# Reading a nanobody interface on a glutamine amidotransferase

A tryptophan, with its broad indole ring, lies among the loops that form most of this site on a Bacteroides glutamine amidotransferase. The binder is a 120-residue nanobody, numbered sequentially along its chain. All structures and binding effects here are computed, and none has been tested by experiment.

Target sequence: MKINLLVCDWFEGTLPEFLTSFPELFYNLFDSVSATPSTYQLYDVQKGELPDKLETNELYLISGSRAGAYEQDGWIDNLRHFIRRAHRLQIKMVGICFGHQLIAQALGGKVELSPKGWGAGIRSSKVVLPRAETYFTGGEMRLFYNHNDQVVQLPAEAERIATSDFCENEGFVVGRHILCFQGHPEYTAAFAQHLLDSAHDVSPEVLKRAHDSILRDDAMGREAARWMMNLG

Starting nanobody: QLQLQESGPGLVKPSETLSLTCTVSGGSVNSGHYSWGWIRQPPGKGLEWIGHIFYKDITRYNPSLENRVTISVDTSKNQFSLKLSSVTAADTAVYYCARLGGNYPLSDHRGQGTLVTVSS

Folding the sequences together gives this model.
């Protein structure tokens, strides 16, 4: 499959030494769930790179970012326009963290900074969409998280995948072509631990709970990736 | 561009209240998209989170400090403030004001810091 990675942040200067670049997390994830290697096209979205021609048989993934979906930067406005065009053309589109938030906002939802604080480590949510149970058997979704913002209102066309007390909208779908997660299917335990080691604006109890969750190493990133590969 | 500047007394007596103000320029404290907060670095130690305030007066404080901390916003002056009551020598630190937003666990903008010494 051809996967178009719309890279919304490179995290230069903050990546752990075991990664050469942020996109490697996605290469490792998708290659782990496919017998046939995928091909990847990168777009540096902050520098204005976006696909001109959209193909119905390809996947378009919008990555996480340190940015807020509510920001007025030109590259974010261009990305909102891309999202609306891709949706109108029923292009297979995936949103991760910031991408989940921006897709929601672009299609009529609302994103806010959450007063519940930083979502970190592996967190569990209850699956509420029946067709999601094909991938998240047992009715539970566990992903890595790293976010302060939340989708507080879904688009009218969206269906919620999963919910928790911490985050009402842990993911959503629109039709058969849009799939979004607040969590990070691409994270590994090692990468998540790296993020926790640099965190200093979170209570010790949040850090301990997040650290303990990472030790269980029971995130379902591969299940999410299998759904992404079968979108449509 | 957004700038944050701490101000307040550099010396506070034990048992008194430490009071600092952060003046924000190039942005608004009344935005619904960011929280505004304080961190500190005691001598020879790492950074320690104090707390944040959101646009609806919702606060989150470090549990170790929550009984002594108040963070508030003055939208008319585009400022936010820290009050830390009943200080001891352990509260001697460089204090930074900061903005938190987006999807990153670290503040994206921080002031230059101000040293506050607690001494008789």
């Amino acid at each position: 499959m051809k996967i178009n990675l719309l890279v919304c942040d490179w995290f230069e200067g903050t990546l752990p030494e075991f990664l050469t670049s942020f996109p490697e997390l996605f290469y490792n994830l998708f290659d782990s769930v496919s017998a046939t290697p995928s091909t990847y096209q990168l777009y540096d979205v902050q520098k204005g790179e976006l696909p001109d021609k959209l193909e119905t048989n390809e996947l378009y993934l919008i990555s996480g970012s340190r940015a807020g979906a509510y920001e007025q930067d030109g590259w974010i406005d261009n990305l909102r326009h891309f999202i609306r065009r891709a949706h109108r053309l029923q292009i297979k589109m995936v949103g991760i963290c910031f991408g989940h938030q921006l897709i929601a906002q672009a299609l009529g939802g609302k994103v806010e900074l959450s007063p519940k604080g930083w979502g970190a480590g592996i967190r569990s949510s209850k699956v509420v969409l029946p067709r999601a149970e094909t991938y998240f058997t047992g009715g539970e979704m566990r992903l890595f998280y790293n976010h302060n913002d939340q989708v507080v209102q879904l688009p009218a066309e969206a269906e919620r995948i999963a919910t928790s007390d911490f985050c009402e909208n842990e993911g959503f779908v629109v039709g058969r072509h849009i799939l979004c997660f607040q969590g990070h299917p691409e994270y590994t335990a090692a990468f998540a631990q790296h993020l926790l080691d640099s965190a200093h604006d979170v209570s010790p109890e949040v850090l301990k709970r997040a650290h303990d969750s990472i030790l269980r190493d029971d995130a379902m990133g591969r299940e999410a990736a299998r759904w992404m590969m079968n979108l449509g | 561009q957004l700038q944050l500047q701490e101000s307040g007394p550099g010396l506070v007596k034990p048992s008194e209240t430490l009071s600092l103000t952060c003046t924000v320029s190039g942005g608004s404290v009344n935005s619904g998209h960011y929280s505004w907060g304080w961190i500190r670095q005691p001598p020879g130690k790492g950074l320690e989170w104090i707390g944040h305030i959101f646009y609806k007066d919702i606060t989150r404080y470090n549990p170790s400090l929550e009984n002594r901390v108040t963070i508030s916003v003055d939208t008319s002056k585009n400022q936010f403030s820290l009050k830390l009551s009943s200080v001891t020598a352990a509260d001697t630190a460089v204090y930074y004001c900061a903005r938190l937003g987006g999807n990153y666990p670290l503040s994206d903008h921080r002031g230059q810091g101000t040293l506050v010494t607690v001494s008789s």

That tryptophan is the target's Trp118, and the binder's Pro105 rests against it. Pro105 belongs to CDR3, one of the nanobody's three variable loops. CDR1 meets target Tyr70, CDR2 lies along target Leu113 to Pro115, and the framework covers target His200 to Val202. Each round modifies the best design so far and is compared with it.

## CDR3 and the neighboring loops

In round 1, N103R gives a far poorer predicted binder. The binder's Asn103 hydrogen bonds to the target's Gln101 and to the backbone of its Arg66, Ala67, Asn148 and Asp149, while nestling against its Cys97, His147 and Asp149. With arginine, the model finds no reliable placement for the nanobody. A short amide can both donate and accept hydrogen bonds, and a long, charged side chain probably cannot fit the same partners.

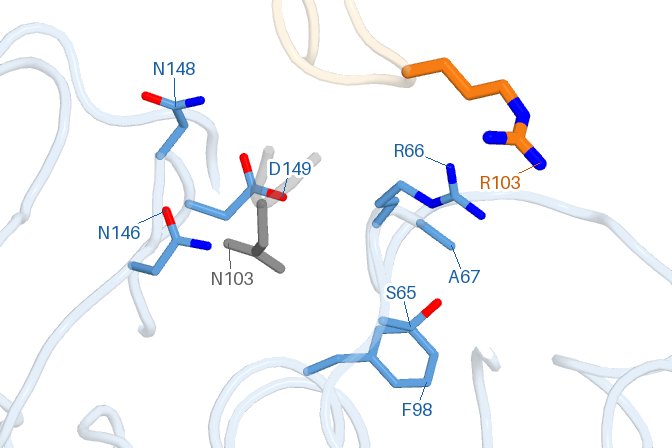
N103R overlaid on the earlier pose, with the old side chain gray, the new one orange, and target residues including Arg66, Asn148 and Asp149 blue. Throughout, dashed lines are the polar contacts of just the one model drawn; a bond that most other predictions lack is treated as absent in the text.

G102D, in round 2, is predicted to impair binding severely. The binder's Gly102 hydrogen bonds through its backbone to target Tyr70, whereas the variant has no dependable pose. Glycine needs little room and adopts backbone angles that other residues resist, so aspartate may crowd the site or distort the loop.

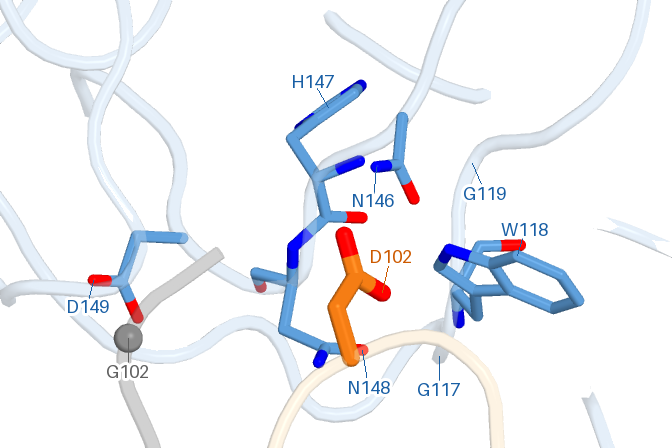
G102D overlaid on the earlier pose, near target Trp118, His147 and Asn148.

Round 3 tries Y55T in CDR2, and predicted binding is essentially unchanged. The tyrosine only grazes target Glu112, and threonine makes no consistent contact. The ring apparently contributes little here, and the substitution is not kept.

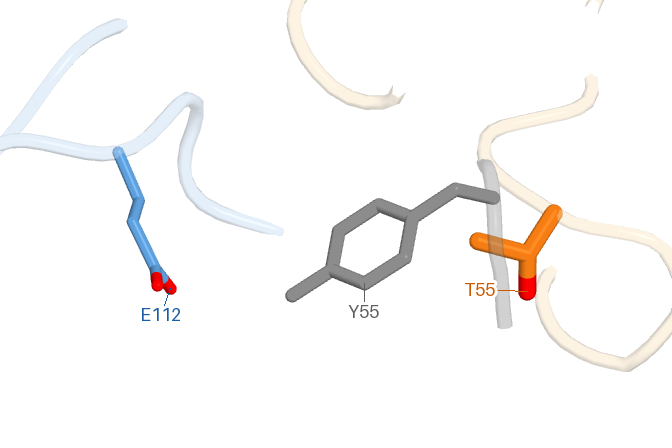
Y55T beside target Glu112.

With N103W, round 4 produces a much poorer predicted binder. Asparagine's network with the target backbone gives way to a complex that cannot be modeled with confidence. The indole is probably too bulky for this polar recess, and it lacks the amide's hydrogen-bond acceptor.

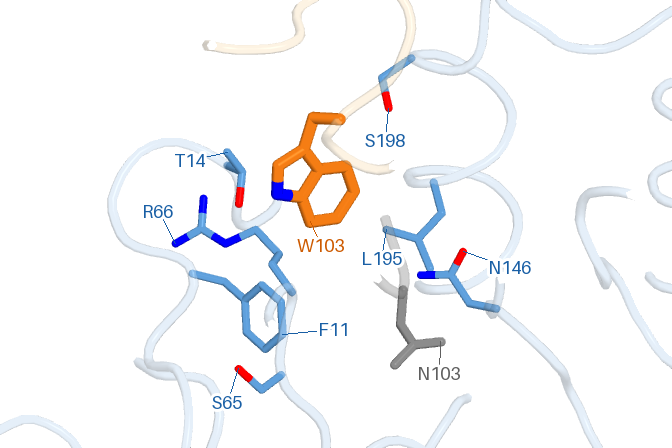
N103W overlaid on the earlier pose, near target Phe11, Arg66 and Asn146.

Round 5 places Y34R in CDR1 and is predicted to impair binding greatly. The binder's Tyr34 only brushes target Tyr70, Glu71 and Leu113, yet arginine leaves the nanobody's position uncertain. Such light contacts do not explain the loss, though the ring may help shape the binder's own loops.

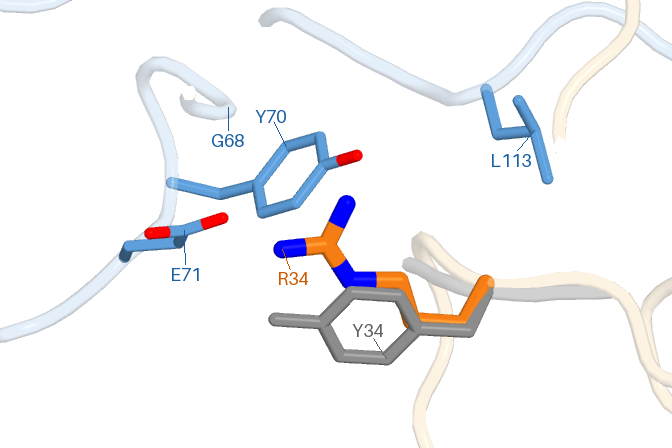
Y34R overlaid on the earlier pose, near target Tyr70, Glu71 and Leu113.

S107I, in round 6, makes about as good a predicted binder as the start. Serine lies at the fringe of target Asp201, while isoleucine leans on target His200, and the pose shifts. Among the gains, binder His33 reaches target Glu71 and binder Tyr104 reaches target Asn146. Among the losses are His33's backbone hydrogen bond to target Tyr70 and binder Phe54's contact with target Pro115. These changes seem to cancel, and the start remains the best design so far.

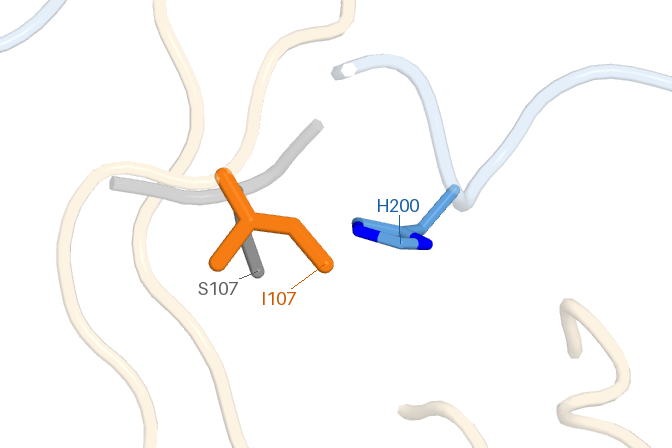
S107I beside target His200, with the old binder overlaid on the new pose.

## CDR1 and CDR2 along target Tyr70 and Leu113 to Lys116

In round 7, F54Y is predicted to improve binding. Phenylalanine covers target Leu113, Ser114 and Pro115, and tyrosine retains Leu113 and Pro115, nonpolar surfaces that suit an aromatic ring. Elsewhere in CDR2, Arg60 gains a hydrogen bond to the backbone of target Lys116. The added hydroxyl has no evident partner, so the benefit may be indirect. F54Y is carried forward.

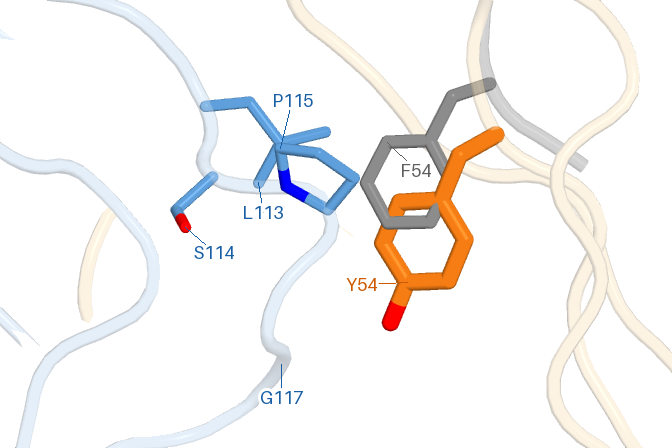
F54Y with target Leu113, Ser114, Pro115 and Gly117.

A far poorer predicted binder comes from Y34N in round 8. Tyrosine skims target Glu71 and Leu113, and asparagine skims only Leu113. Binder Tyr54 also loses target Pro115, and a salt bridge between binder Arg110 and target Asp201 disappears. Together with Y34R, these remote effects suggest that Tyr34 supports the binding surface in a way neither polar replacement can.

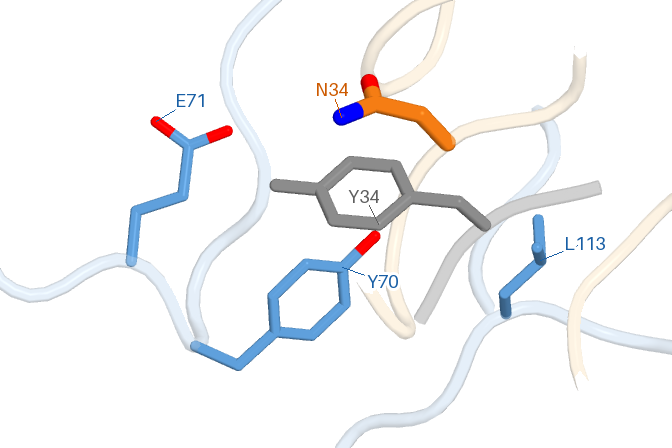
Y34N with target Tyr70, Glu71 and Leu113.

Round 9 combines H33W+I58L, which is predicted to impair binding. Like histidine, tryptophan lies against target Tyr70 and hydrogen bonds to it through the backbone. Leucine likewise takes over isoleucine's contact with target Pro115. The visible loss is the salt bridge from binder Arg110 to target Asp201. Neither substitution can be blamed separately, and both are dropped.

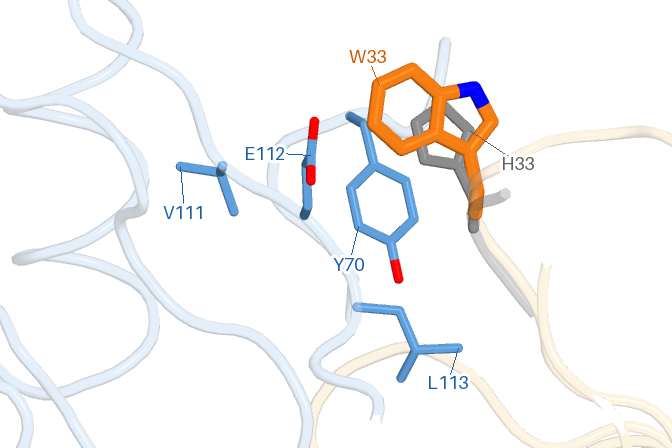
H33W with target Tyr70, Val111, Glu112 and Leu113.

## CDR3 between target Arg66 and Asp201

N103D makes the round 10 design a much poorer predicted binder. Aspartate nearly matches asparagine in shape, yet the bonds around target Ala67, Asn148 and Asp149 give way to an unreliable pose. Size alone is therefore unlikely to explain this position. A carboxylate cannot donate hydrogen bonds to backbone carbonyls, and burying its charge is probably costly.

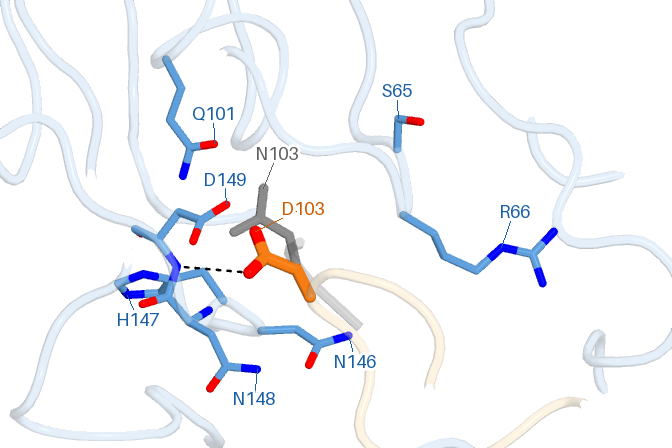
N103D with target Arg66, Gln101, Asn148 and Asp149.

In round 11, G101N+S107N is predicted to impair binding sharply. In the best design so far, Gly101 lightly touches target Arg66 and Tyr70, and Ser107 now hydrogen bonds to target Asp201 through both backbone and side chain. The variant cannot be placed with any certainty. Crowding at the glycine is plausible, since position 107 earlier tolerated isoleucine, but the pair does not separate the effects.

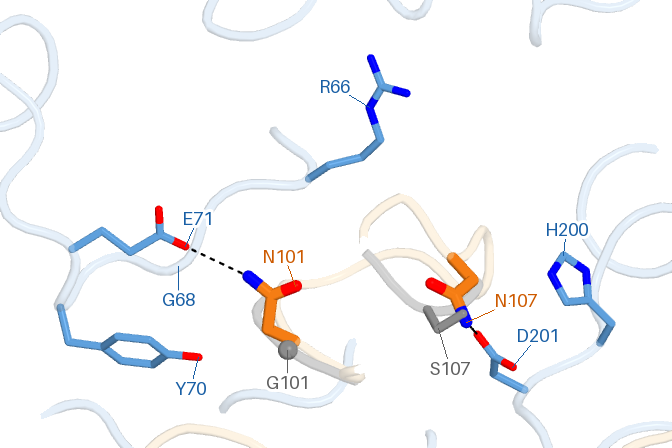
G101N+S107N with target Arg66, Tyr70, His200 and Asp201.

Round 12 introduces Y104N and yields a better predicted binder. Asparagine keeps tyrosine's packing against target Arg66 and its backbone hydrogen bond to target Asn148, while binder Asn103 loses touch with target Cys97. The large ring appears unnecessary, although these contacts do not explain the gain. Y104N joins F54Y in the best design so far.

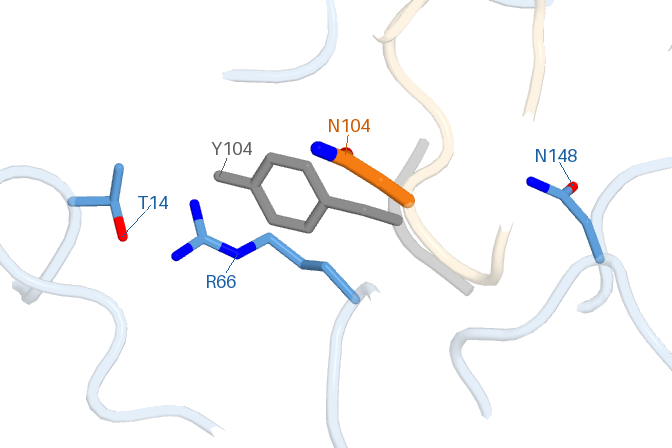
Y104N with target Thr14, Arg66 and Asn148.

## The polar recess and its CDR1 and CDR2 flanks

H33I, in round 13, is predicted to impair binding heavily. Histidine lies against target Tyr70 and bonds to it through the backbone, but the isoleucine variant has no trustworthy pose. A flat ring may suit Tyr70 better than a branched aliphatic group does. That fits tryptophan's retention of these contacts, albeit within a poorer design.

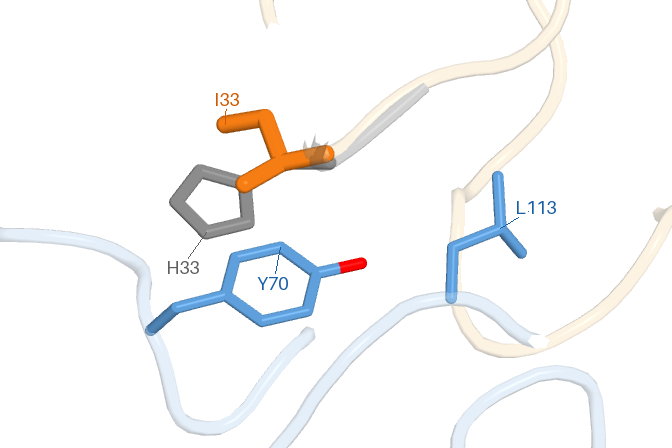
H33I overlaid on the earlier pose, near target Tyr70 and Leu113.

Round 14 tests R60Y, a poorer predicted binder. Arginine runs alongside target Lys116 and hydrogen bonds to its backbone, whereas tyrosine bonds to the backbone of target Pro115. Binder Tyr55 gains contacts with target Leu113 and Pro115, but binder Leu106 parts from target His200. Gains along CDR2 may thus come at the expense of CDR3, and the substitution is set aside.

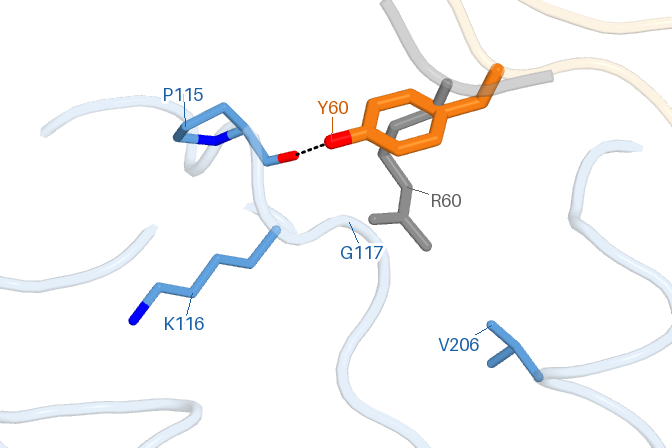
R60Y with target Pro115, Lys116, Gly117 and Val206.

In round 15, N103L gives a far poorer predicted binder. Asparagine's bonds to the target's backbone and Gln101 are again exchanged for an uncertain complex. Leucine is similar in size, but its side chain cannot hydrogen bond. Alongside arginine, tryptophan and aspartate, it suggests that the recess favors a compact, neutral, polar group.

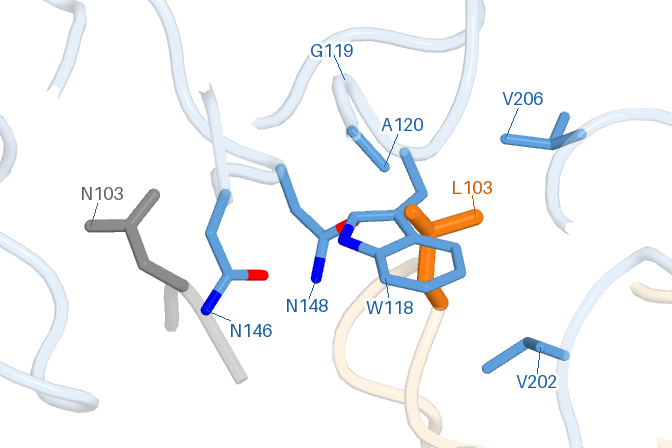
N103L overlaid on the earlier pose, near target Trp118, Asn146 and Asn148.

G32V+R60L, in round 16, is predicted to improve binding. Where the binder's Gly32 hardly reaches target Leu113, valine forms a backbone-to-backbone hydrogen bond with it and rests against target Glu112. Leucine gives up arginine's hydrogen bond and only skirts target Pro115, Lys116 and Gly117. Valine favors an extended backbone, which may suit pairing with the target's strand, but neither substitution is tested alone. Both are kept.

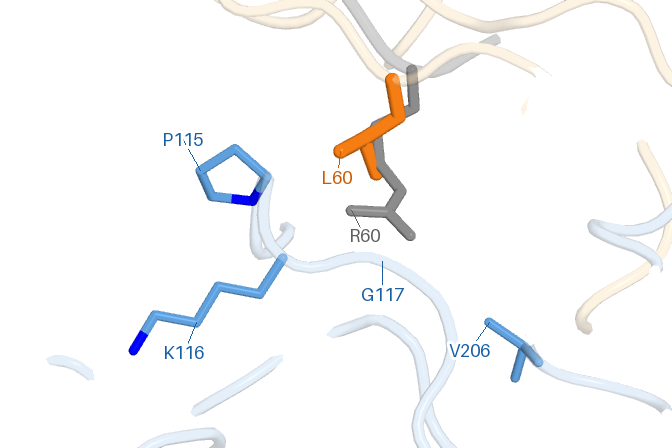
R60L with target Pro115, Lys116, Gly117 and Val206.

## The interface as a whole

The best design overall carries G32V+F54Y+R60L+Y104N and is a far better predicted binder than the start.

Its sequence: QLQLQESGPGLVKPSETLSLTCTVSGGSVNSVHYSWGWIRQPPGKGLEWIGHIYYKDITLYNPSLENRVTISVDTSKNQFSLKLSSVTAADTAVYYCARLGGNNPLSDHRGQGTLVTVSS

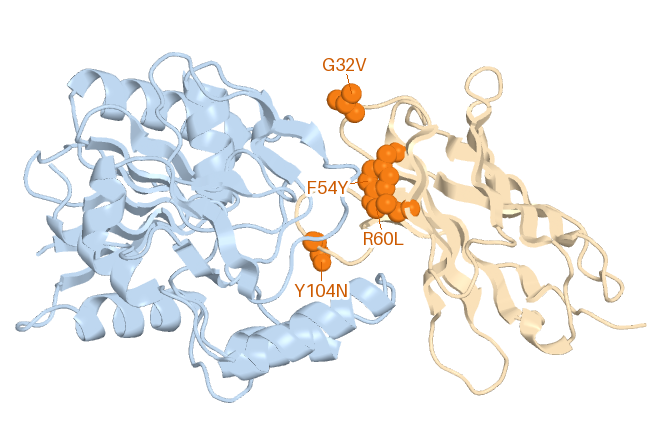
The whole final complex, with the target pale blue, the binder pale orange, and side chains that differ from the start as orange spheres.

Above all, the predictions favor asparagine at binder position 103, where a small neutral amide meets the target's backbone and Gln101. Beside it they favor glycine at 102, bonded to target Tyr70 and Asn148, and asparagine over tyrosine at 104. Further along CDR3, Pro105 covers target Trp118, Leu106 meets target Ala199 and His200, and Ser107 bonds to target Asp201. Framework residues, including Leu47 and Trp49, cover target His200 to Glu205, although these, like Pro105 and Leu106, are never varied.

On the binder's flanks, the models favor histidine at 33 against target Tyr70, tyrosine at 34 despite its slight contact, and tyrosine at 54 over target Leu113 to Pro115. Valine at 32 and leucine at 60 are favored as a pair, while positions 55 and 107 each tolerate the single substitution tried. The changes predicted to be most costly, and so best avoided, are charge, bulk or a nonpolar group at 103, aspartate at 102, asparagines together at 101 and 107, and loss of the ring at 33 or 34.